Changing a nanobody against a bacterial PEP-CTERM protein

A tryptophan sits between a histidine and a phenylalanine in a helical stretch of the target, a bacterial PEP-CTERM protein-sorting domain-containing protein. Loops supply the rest of the site. All structures and outcomes described here were model predictions rather than experimental results.

Target: MQNKILKGLSLALVLGAGSANAALMFDQNVTPDVIFGSGNANGSFTVDQNNGVELGLRGKLRHNAAGAPENTFNSNGDGTYSFNPGVAPTQAFPTAEWSFEWSINTNFDDSSGYNLSDLTFLLGLDSDPSLSTNFADSFDVINGAPCFDHALGNNGTGNGGGLATDCGAATAAADYSANIGSFNVAQNSWKPHWFLTGFDPTVDGTYDFFLAAFASDGSELARTSMQIIVGEGGSAEIPEPAPLMLLLSGLLGLTAARKFKKK

Starting nanobody: EVQLVESGGRLVRTGGSLRLSCAASGSLLRYPLMGWFRQAPGKEREVVALISFAVDKTWHADFVKGRFTISRDNAKNTVYLQMNSLKPEDTAVYYCAADTYTSDPDYWGQGTQVTVSS

Backbone model:
Amino acid sequence: MQNKILKGLSLALVLGAGSANAALMFDQNVTPDVIFGSGNANGSFTVDQNNGVELGLRGKLRHNAAGAPENTFNSNGDGTYSFNPGVAPTQAFPTAEWSFEWSINTNFDDSSGYNLSDLTFLLGLDSDPSLSTNFADSFDVINGAPCFDHALGNNGTGNGGGLATDCGAATAAADYSANIGSFNVAQNSWKPHWFLTGFDPTVDGTYDFFLAAFASDGSELARTSMQIIVGEGGSAEIPEPAPLMLLLSGLLGLTAARKFKKK
Amino acid sequence: EVQLVESGGRLVRTGGSLRLSCAASGSLLRYPLMGWFRQAPGKEREVVALISFAVDKTWHADFVKGRFTISRDNAKNTVYLQMNSLKPEDTAVYYCAADTYTSDPDYWGQGTQVTVSS
């Protein structure tokens, strides 16, 4: 109760306190660049910048007709991104053509002084393809394991210049702890079927994502969100008429049968 | 370099059980996701089961639900597929796959043959 009320009040302050906290910036670059992989274009991120913290999300075409990634984001300009349903070319089920990509910069304008280890985070991962949401898969992308191999960097890191921690090394946990204590930028590009429980790329759906950063006292510093729209998008679940009709018929039938057989 | 080595595939009778193993190079913490896929002759490769270390969850395809169980042993850097109540339809080459947190291609083992006789 208290925790939900406090988070609700914090969210209301973020969403209702002012346009800067409630207004996302669409089709933006992230700071300093896209530092994972190589040759990945900056741009098309849905971004929040608040309290010296920058958070970004975007969709990206991971598998074109040749099965290769390309710098195609299909942004609709409003925080939503559109992709085709289906198993990706050259791939096996359940690989979709798209990926979701995220960026954290805890000190994008040199005003906060935060490194990654100074904050906590939540990546909201909606596994429900309908218009309803299920965020049970959500976790802290920085602190949620002893080691992640994210691309890490600072405000001077160039395109593709991120450092990935070797999570296979005997020293992995110590190395990762030191790296997140020294860097303010973390990024990754992720396939939905590896993170969304029950993911089926062949169904039309609407998948909600959010990324939030929190100070050590639990206050929310920044938050961004996006939707990936697959095909025509999600729909509401319609209860099967047969169970409802069977229930109604069963109530009438059971009542009559009970009077006849049991009396 | 990522190295995945499957083992345990063999001939079994309908209704039998089998455990597949996938030994990964280095610590399993390096692979946020691992899974088992299968391919029967003339068919598309399909996912059988996934294990996510990032969200500590498993997923099983509907056609194996209740019969197969994916699990892990972090000390041995190994992911398992326990296969019970085997059917002739389960005959396939079974592949272990791993993904990293980067945009690198998926890593695949060489496969292990499972044959279920009537």

Numbering is sequential along each chain and follows no antibody scheme. Changes always refer to the nanobody, whose binding loops are CDR1, CDR2 and CDR3. At the start, all three touched that tryptophan, target W194. Each candidate was made from, and compared with, the best design so far, called the reference.

G26N+R30I+Y101F altered two loops. In CDR1, G26 grazed target G168, while R30 lay against it and formed a salt bridge with target D166. In CDR3, Y101 nestled among target F148, D149, W190 and F195. The candidate was predicted to underperform the reference. It could not be placed reliably on the target, leaving the cause unknown.

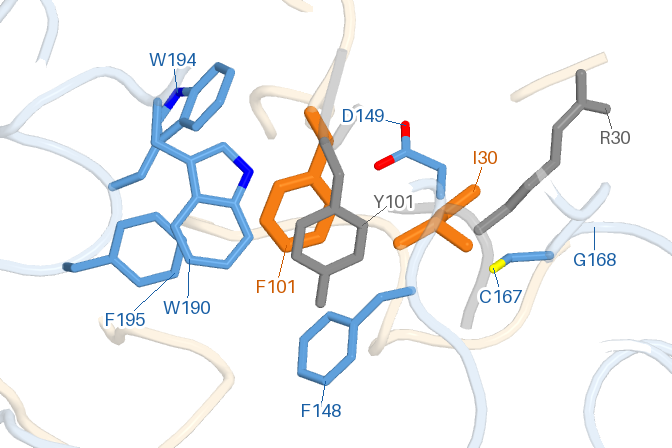
Y101F and R30I near target F148, D149 and G168, with old side chains gray, new ones orange and target residues blue. Throughout, dashed lines are the polar contacts of just the one model drawn; the text follows the consensus of the predictions, so the two can differ.

K57F replaced a CDR2 lysine that paired with target D137. Predicted binding weakened, and no dependable pose emerged. Losing the charge pair was a plausible cause, since phenylalanine cannot form one.

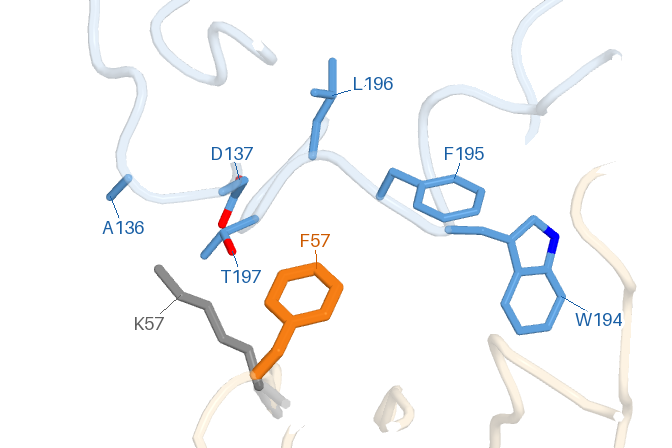
K57F laid onto the reference pose, near target D137 and T197.

S27V+M34W+T100N changed CDR1 residues that met target G168 and brushed W194, respectively, plus a CDR3 threonine that skimmed target D149. The prediction placed it below the reference. Its position was uncertain, and no single change could be blamed.

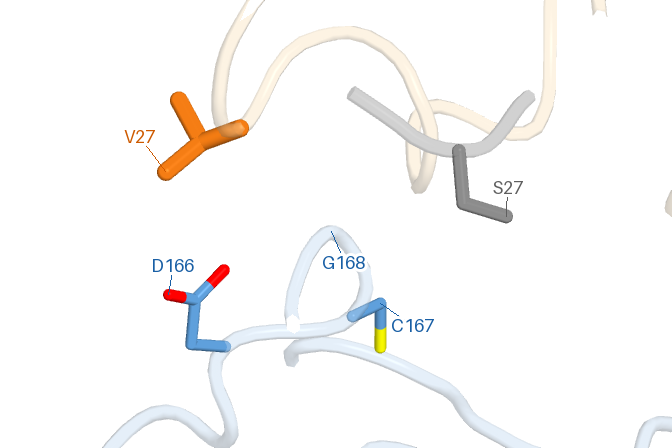
S27V laid onto the reference pose, beside target D166, C167 and G168.

Next came S27I+A98Y+Y101F, where S27 touched target G168, A98 in CDR3 just reached target W194, and Y101 lay in its largely aromatic patch. The prediction was reduced binding, without a clear pose. Y101F had now appeared in two weaker candidates, but never alone, and the starting design remained the reference.

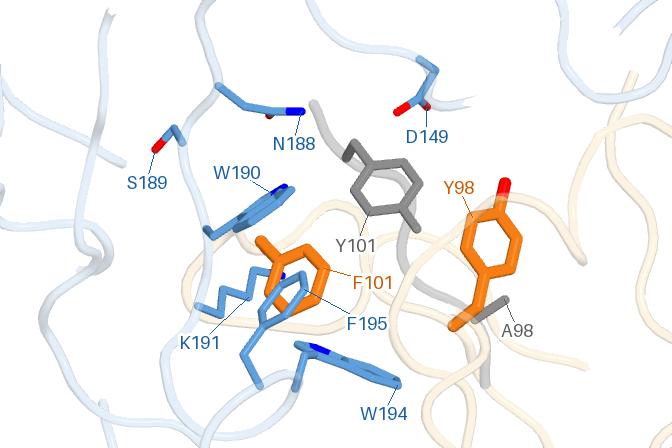
Y101F and A98Y laid onto the reference pose, near target D149, W190 and W194.

D99E lengthened a CDR3 acid that lay against target W194 and hydrogen-bonded to it. Following this change, modelled binding was enhanced, and the candidate became the reference. E99 kept those contacts, adding a salt bridge to target K191 and a hydrogen bond to target H193, so its extra reach probably helped. The pose also shifted: nanobody P32 met target W194 and S52 bonded to that residue's backbone, while nanobody R30 lost its salt bridge.

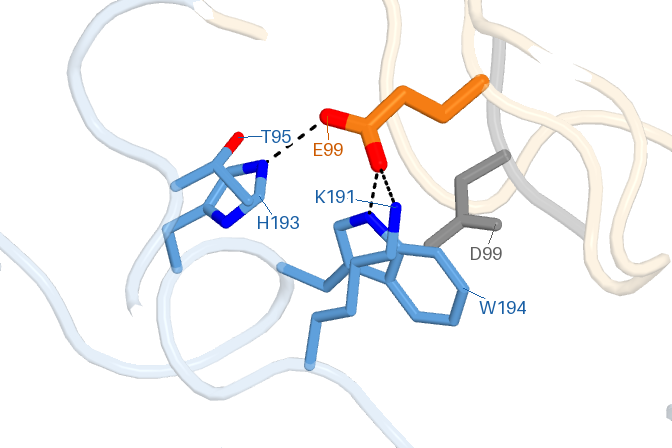
D99E beside target K191, H193 and W194.

S27T+R30L replaced two CDR1 residues resting on target G168. This candidate was expected to bind less well than the reference. There was no trustworthy pose to explain why.

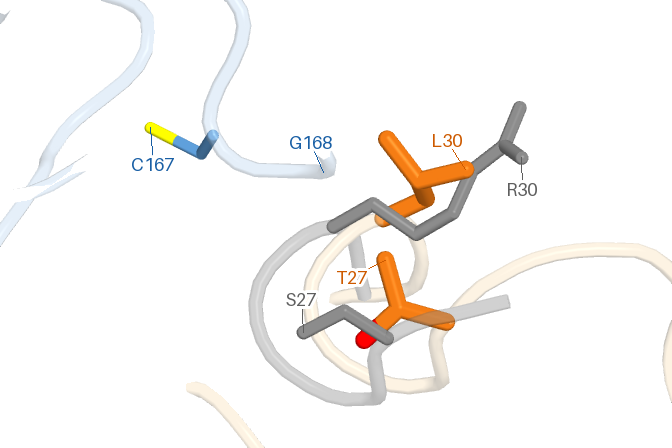
S27T and R30L near target C167 and G168.

L33F+P105D changed a CDR1 leucine touching target W194 and a CDR3 proline with no lasting contact. Predicted binding improved, and both changes were kept. F33 spanned target P94, H193 and W194, whereas D105 made no steady contact, although neighbouring D104 now touched target H63. A broad aromatic face suits such a cluster of rings, making F33 the likelier contributor, though it was not tested alone.

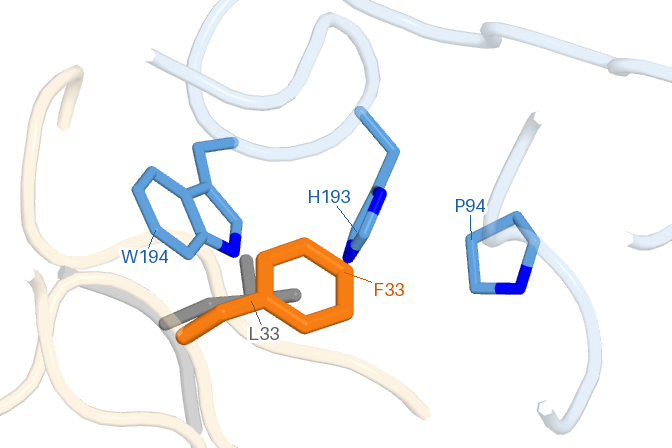
L33F beside target P94, H193 and W194.

In L28F+R30G+D106P, the old L28 in CDR1 had no steady partner, R30 touched target G168, and D106 in CDR3 grazed target Q91 and A92. The prediction ranked it above the reference, which it replaced. F28 and G30 made no lasting contact, and P106 only brushed target Q91. However, nanobody D104 gained a backbone hydrogen bond with target K191 while leaving H63, and nanobody D105 bonded to target Q91. Proline may have steadied CDR3, but the three effects could not be separated.

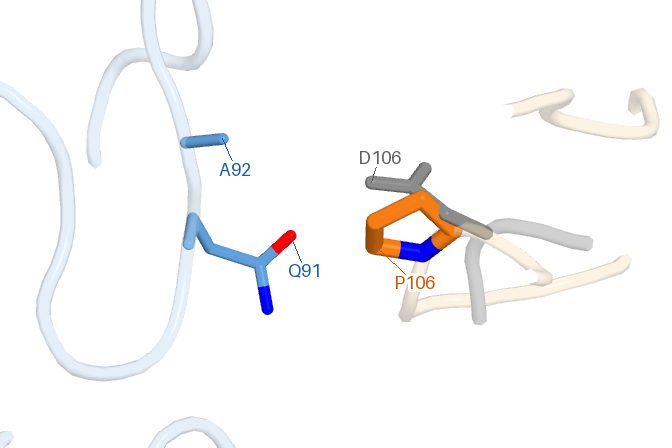
D106P near target Q91 and A92.

E99Y put an aromatic ring in place of the acid that engaged target K191, H193 and W194. The prediction was a large loss of binding, with no reliable placement. Tyrosine lacks the charge and was probably too bulky for this polar spot.

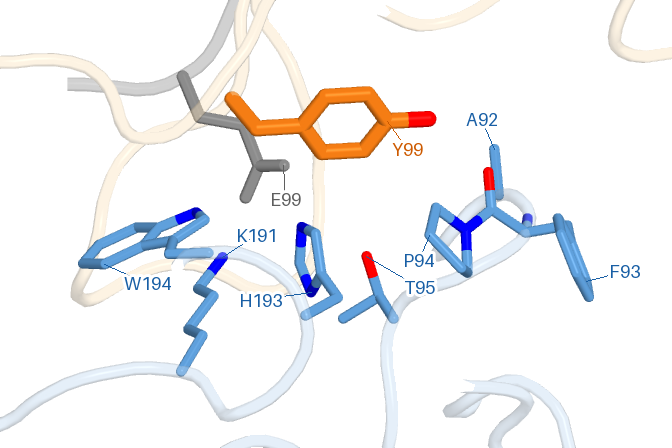
E99Y laid onto the reference pose, among target K191, H193 and W194.

P32E+D56S changed a CDR1 proline resting on target W194 and a CDR2 aspartate without a steady partner. Afterwards, computed binding was greatly reduced. E32 still touched the tryptophan but sat close to target D149. Repulsion between these acids was the likely problem, and a regained salt bridge from nanobody K57 to target D137 did not rescue the candidate.

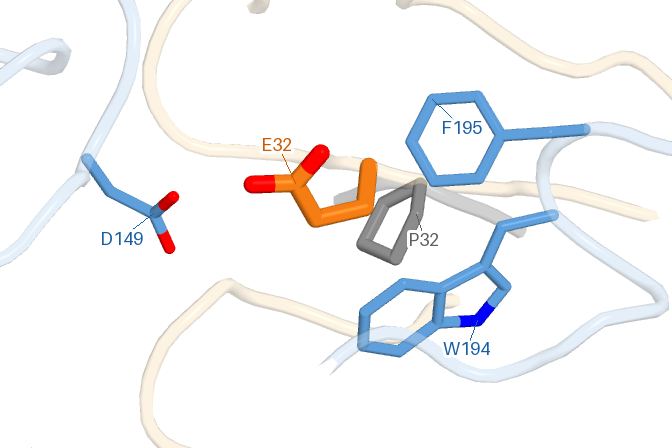
P32E near target D149, W194 and F195.

F33S+V55H replaced the ring spanning target P94, H193 and W194, along with a CDR2 valine on target F195. The candidate was predicted to fall far short of the reference. H55 added contact with target D137 and a hydrogen bond to the backbone of target F195, but S33 reached only the tryptophan. The lost ring contacts probably outweighed those gains.

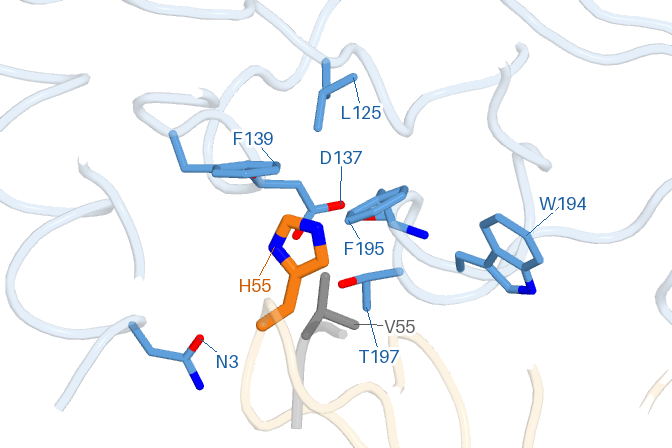
V55H near target D137, F139 and F195.

P32A+E99D trimmed the proline on target W194 and shortened the acid that paired with target K191. Predicted binding improved, making this the reference. A32 still touched target W194, and D99 gave up the salt bridge but hydrogen-bonded to target H193 and W194. Since glutamate had been favored earlier, either alanine supplied the gain or the preferred acid length depended on its surroundings. The contacts did not settle which.

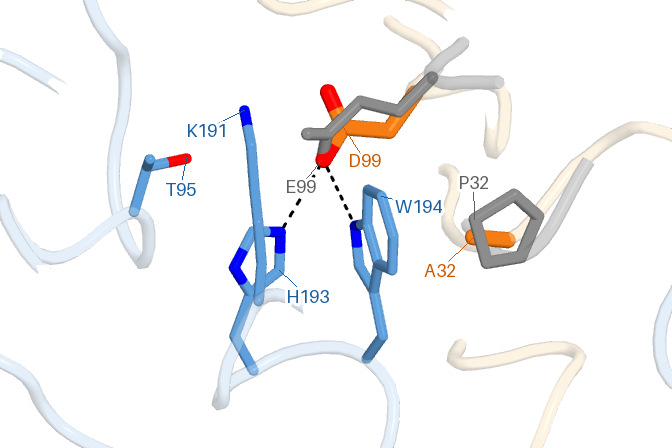
E99D and P32A beside target K191, H193 and W194.

F33V+L50I+Y101D changed all three loops: F33 lay on the target's ring cluster, L50 on target F93 and P94, and Y101 now on target W194. The prediction put it far below the reference, with no clear pose. Removing two aromatic side chains from around the tryptophan may have been responsible.

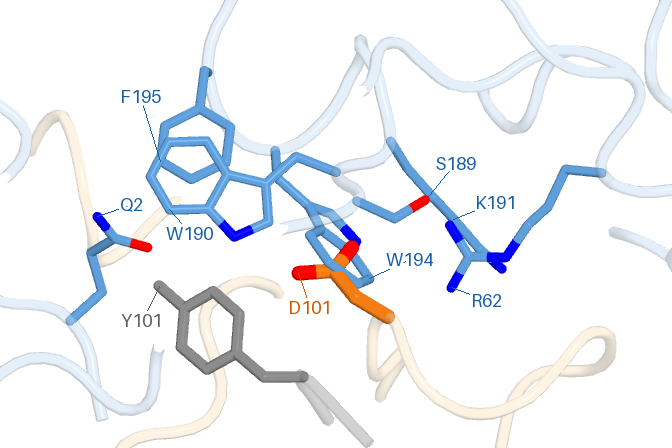
Y101D laid onto the reference pose, near target W190, K191 and W194.

T100M+P106D altered CDR3 residues that lightly touched target W194 and Q91, respectively. Binding was predicted to decline. M100 still only grazed the tryptophan, and D106 bonded to the backbone of target A92, but nanobody D105 lost its bond to target Q91. This fitted the idea that proline positioned its neighbour, without proving it.

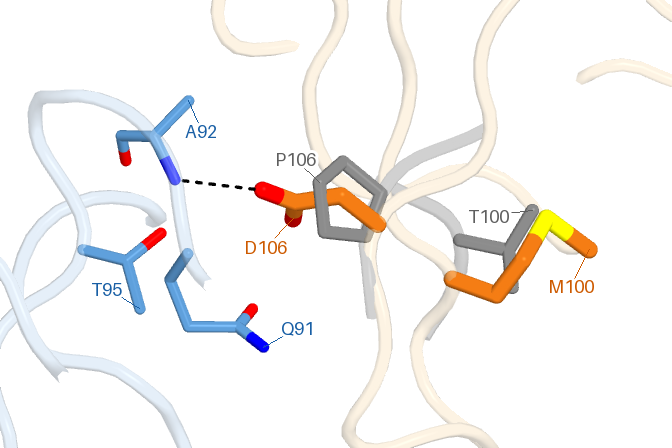
P106D and T100M with target Q91, A92 and T95.

F28L+L29N+F33L stayed within CDR1, where F28 had no steady contact, L29 skimmed target C167, and F33 covered the ring cluster. With these changes, modelled binding dropped sharply. L33 touched only target W194, the pose shifted, and nanobody D99 and L50 lost their respective links to target H193 and F93. The phenylalanine at 33 may therefore have helped seat the wider interface.

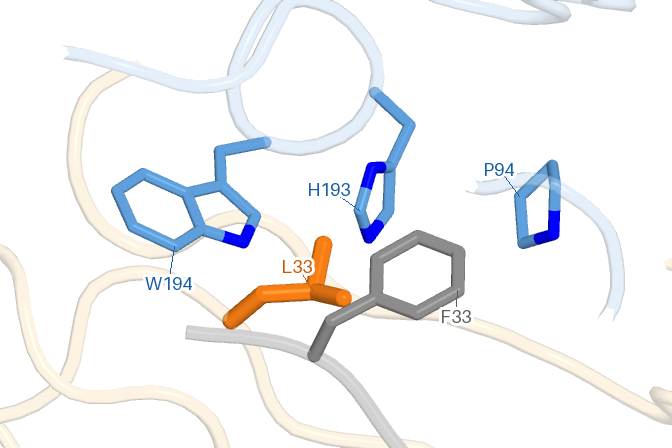
F33L beside target P94, H193 and W194.

D99L removed the acid that hydrogen-bonded to target H193 and W194. The candidate was expected to bind far less well than the reference and could not be placed with confidence. Leucine resembles aspartate in shape, so lost polar bonding was a likelier cause than size.

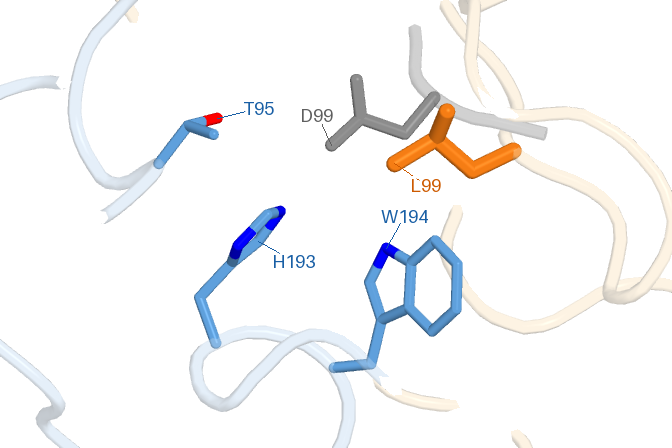
D99L near target T95, H193 and W194.

F33L+S52D replaced the phenylalanine on the ring cluster and the CDR2 serine bonded to the backbone of target W194. Predicted binding weakened greatly, and no dependable pose emerged. Leucine had covered less of the cluster before, and a charged aspartate cannot donate a hydrogen bond as serine's hydroxyl can, so either change could have hurt.

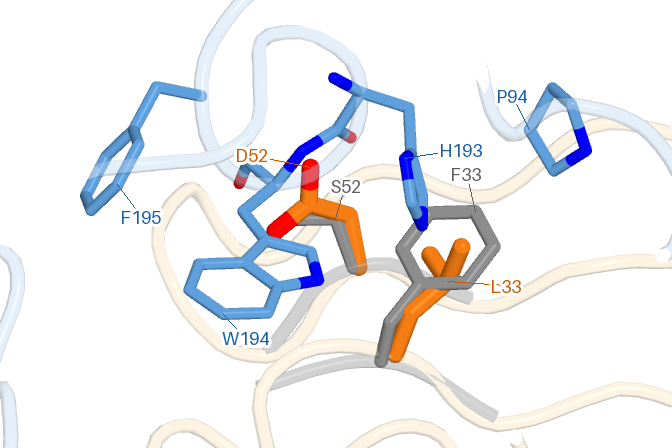
F33L and S52D laid onto the reference pose, near target P94, H193, W194 and F195.

The best design overall was the reference produced by P32A+E99D. It differed from the start by L28F+R30G+P32A+L33F+P105D+D106P and was predicted to bind far better, with a confidently modelled interface.

Final nanobody: EVQLVESGGRLVRTGGSLRLSCAASGSFLGYAFMGWFRQAPGKEREVVALISFAVDKTWHADFVKGRFTISRDNAKNTVYLQMNSLKPEDTAVYYCAADTYTSDDPYWGQGTQVTVSS

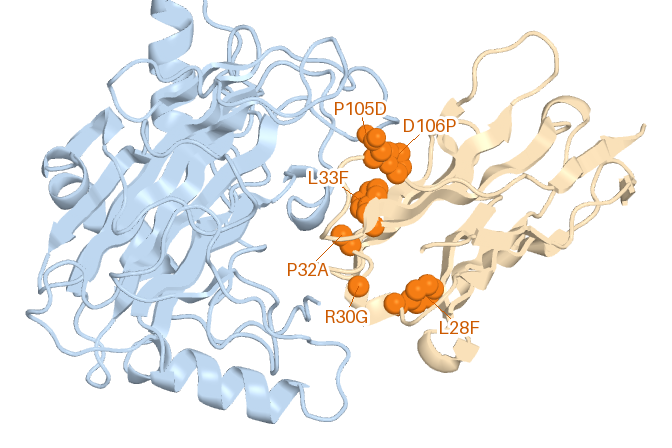
The whole final complex, with the target pale blue, the nanobody pale orange and side chains that differ from the start as orange spheres.

The predictions favored a binder that surrounded target W194. They preferred phenylalanine at nanobody position 33, reaching target P94 and H193 as well, and an acid at 99 for hydrogen bonding. Around these sat a small uncharged residue at 32, serine at 52 and tyrosine at 101. Hydrophobic nanobody residues F37, V47, L50, W59 and W108 covered the target loop from A92 to P94, while nanobody A54 and V55 met target F195. In CDR3, D104 paired with target R62 and D105 bonded to target Q91, perhaps helped by proline at 106.

The clearest things to avoid were tyrosine or leucine at 99 and phenylalanine at 57, each tested alone. Smaller side chains at 33 and an acid at 32, near target D149, also accompanied large predicted losses, though always alongside other changes.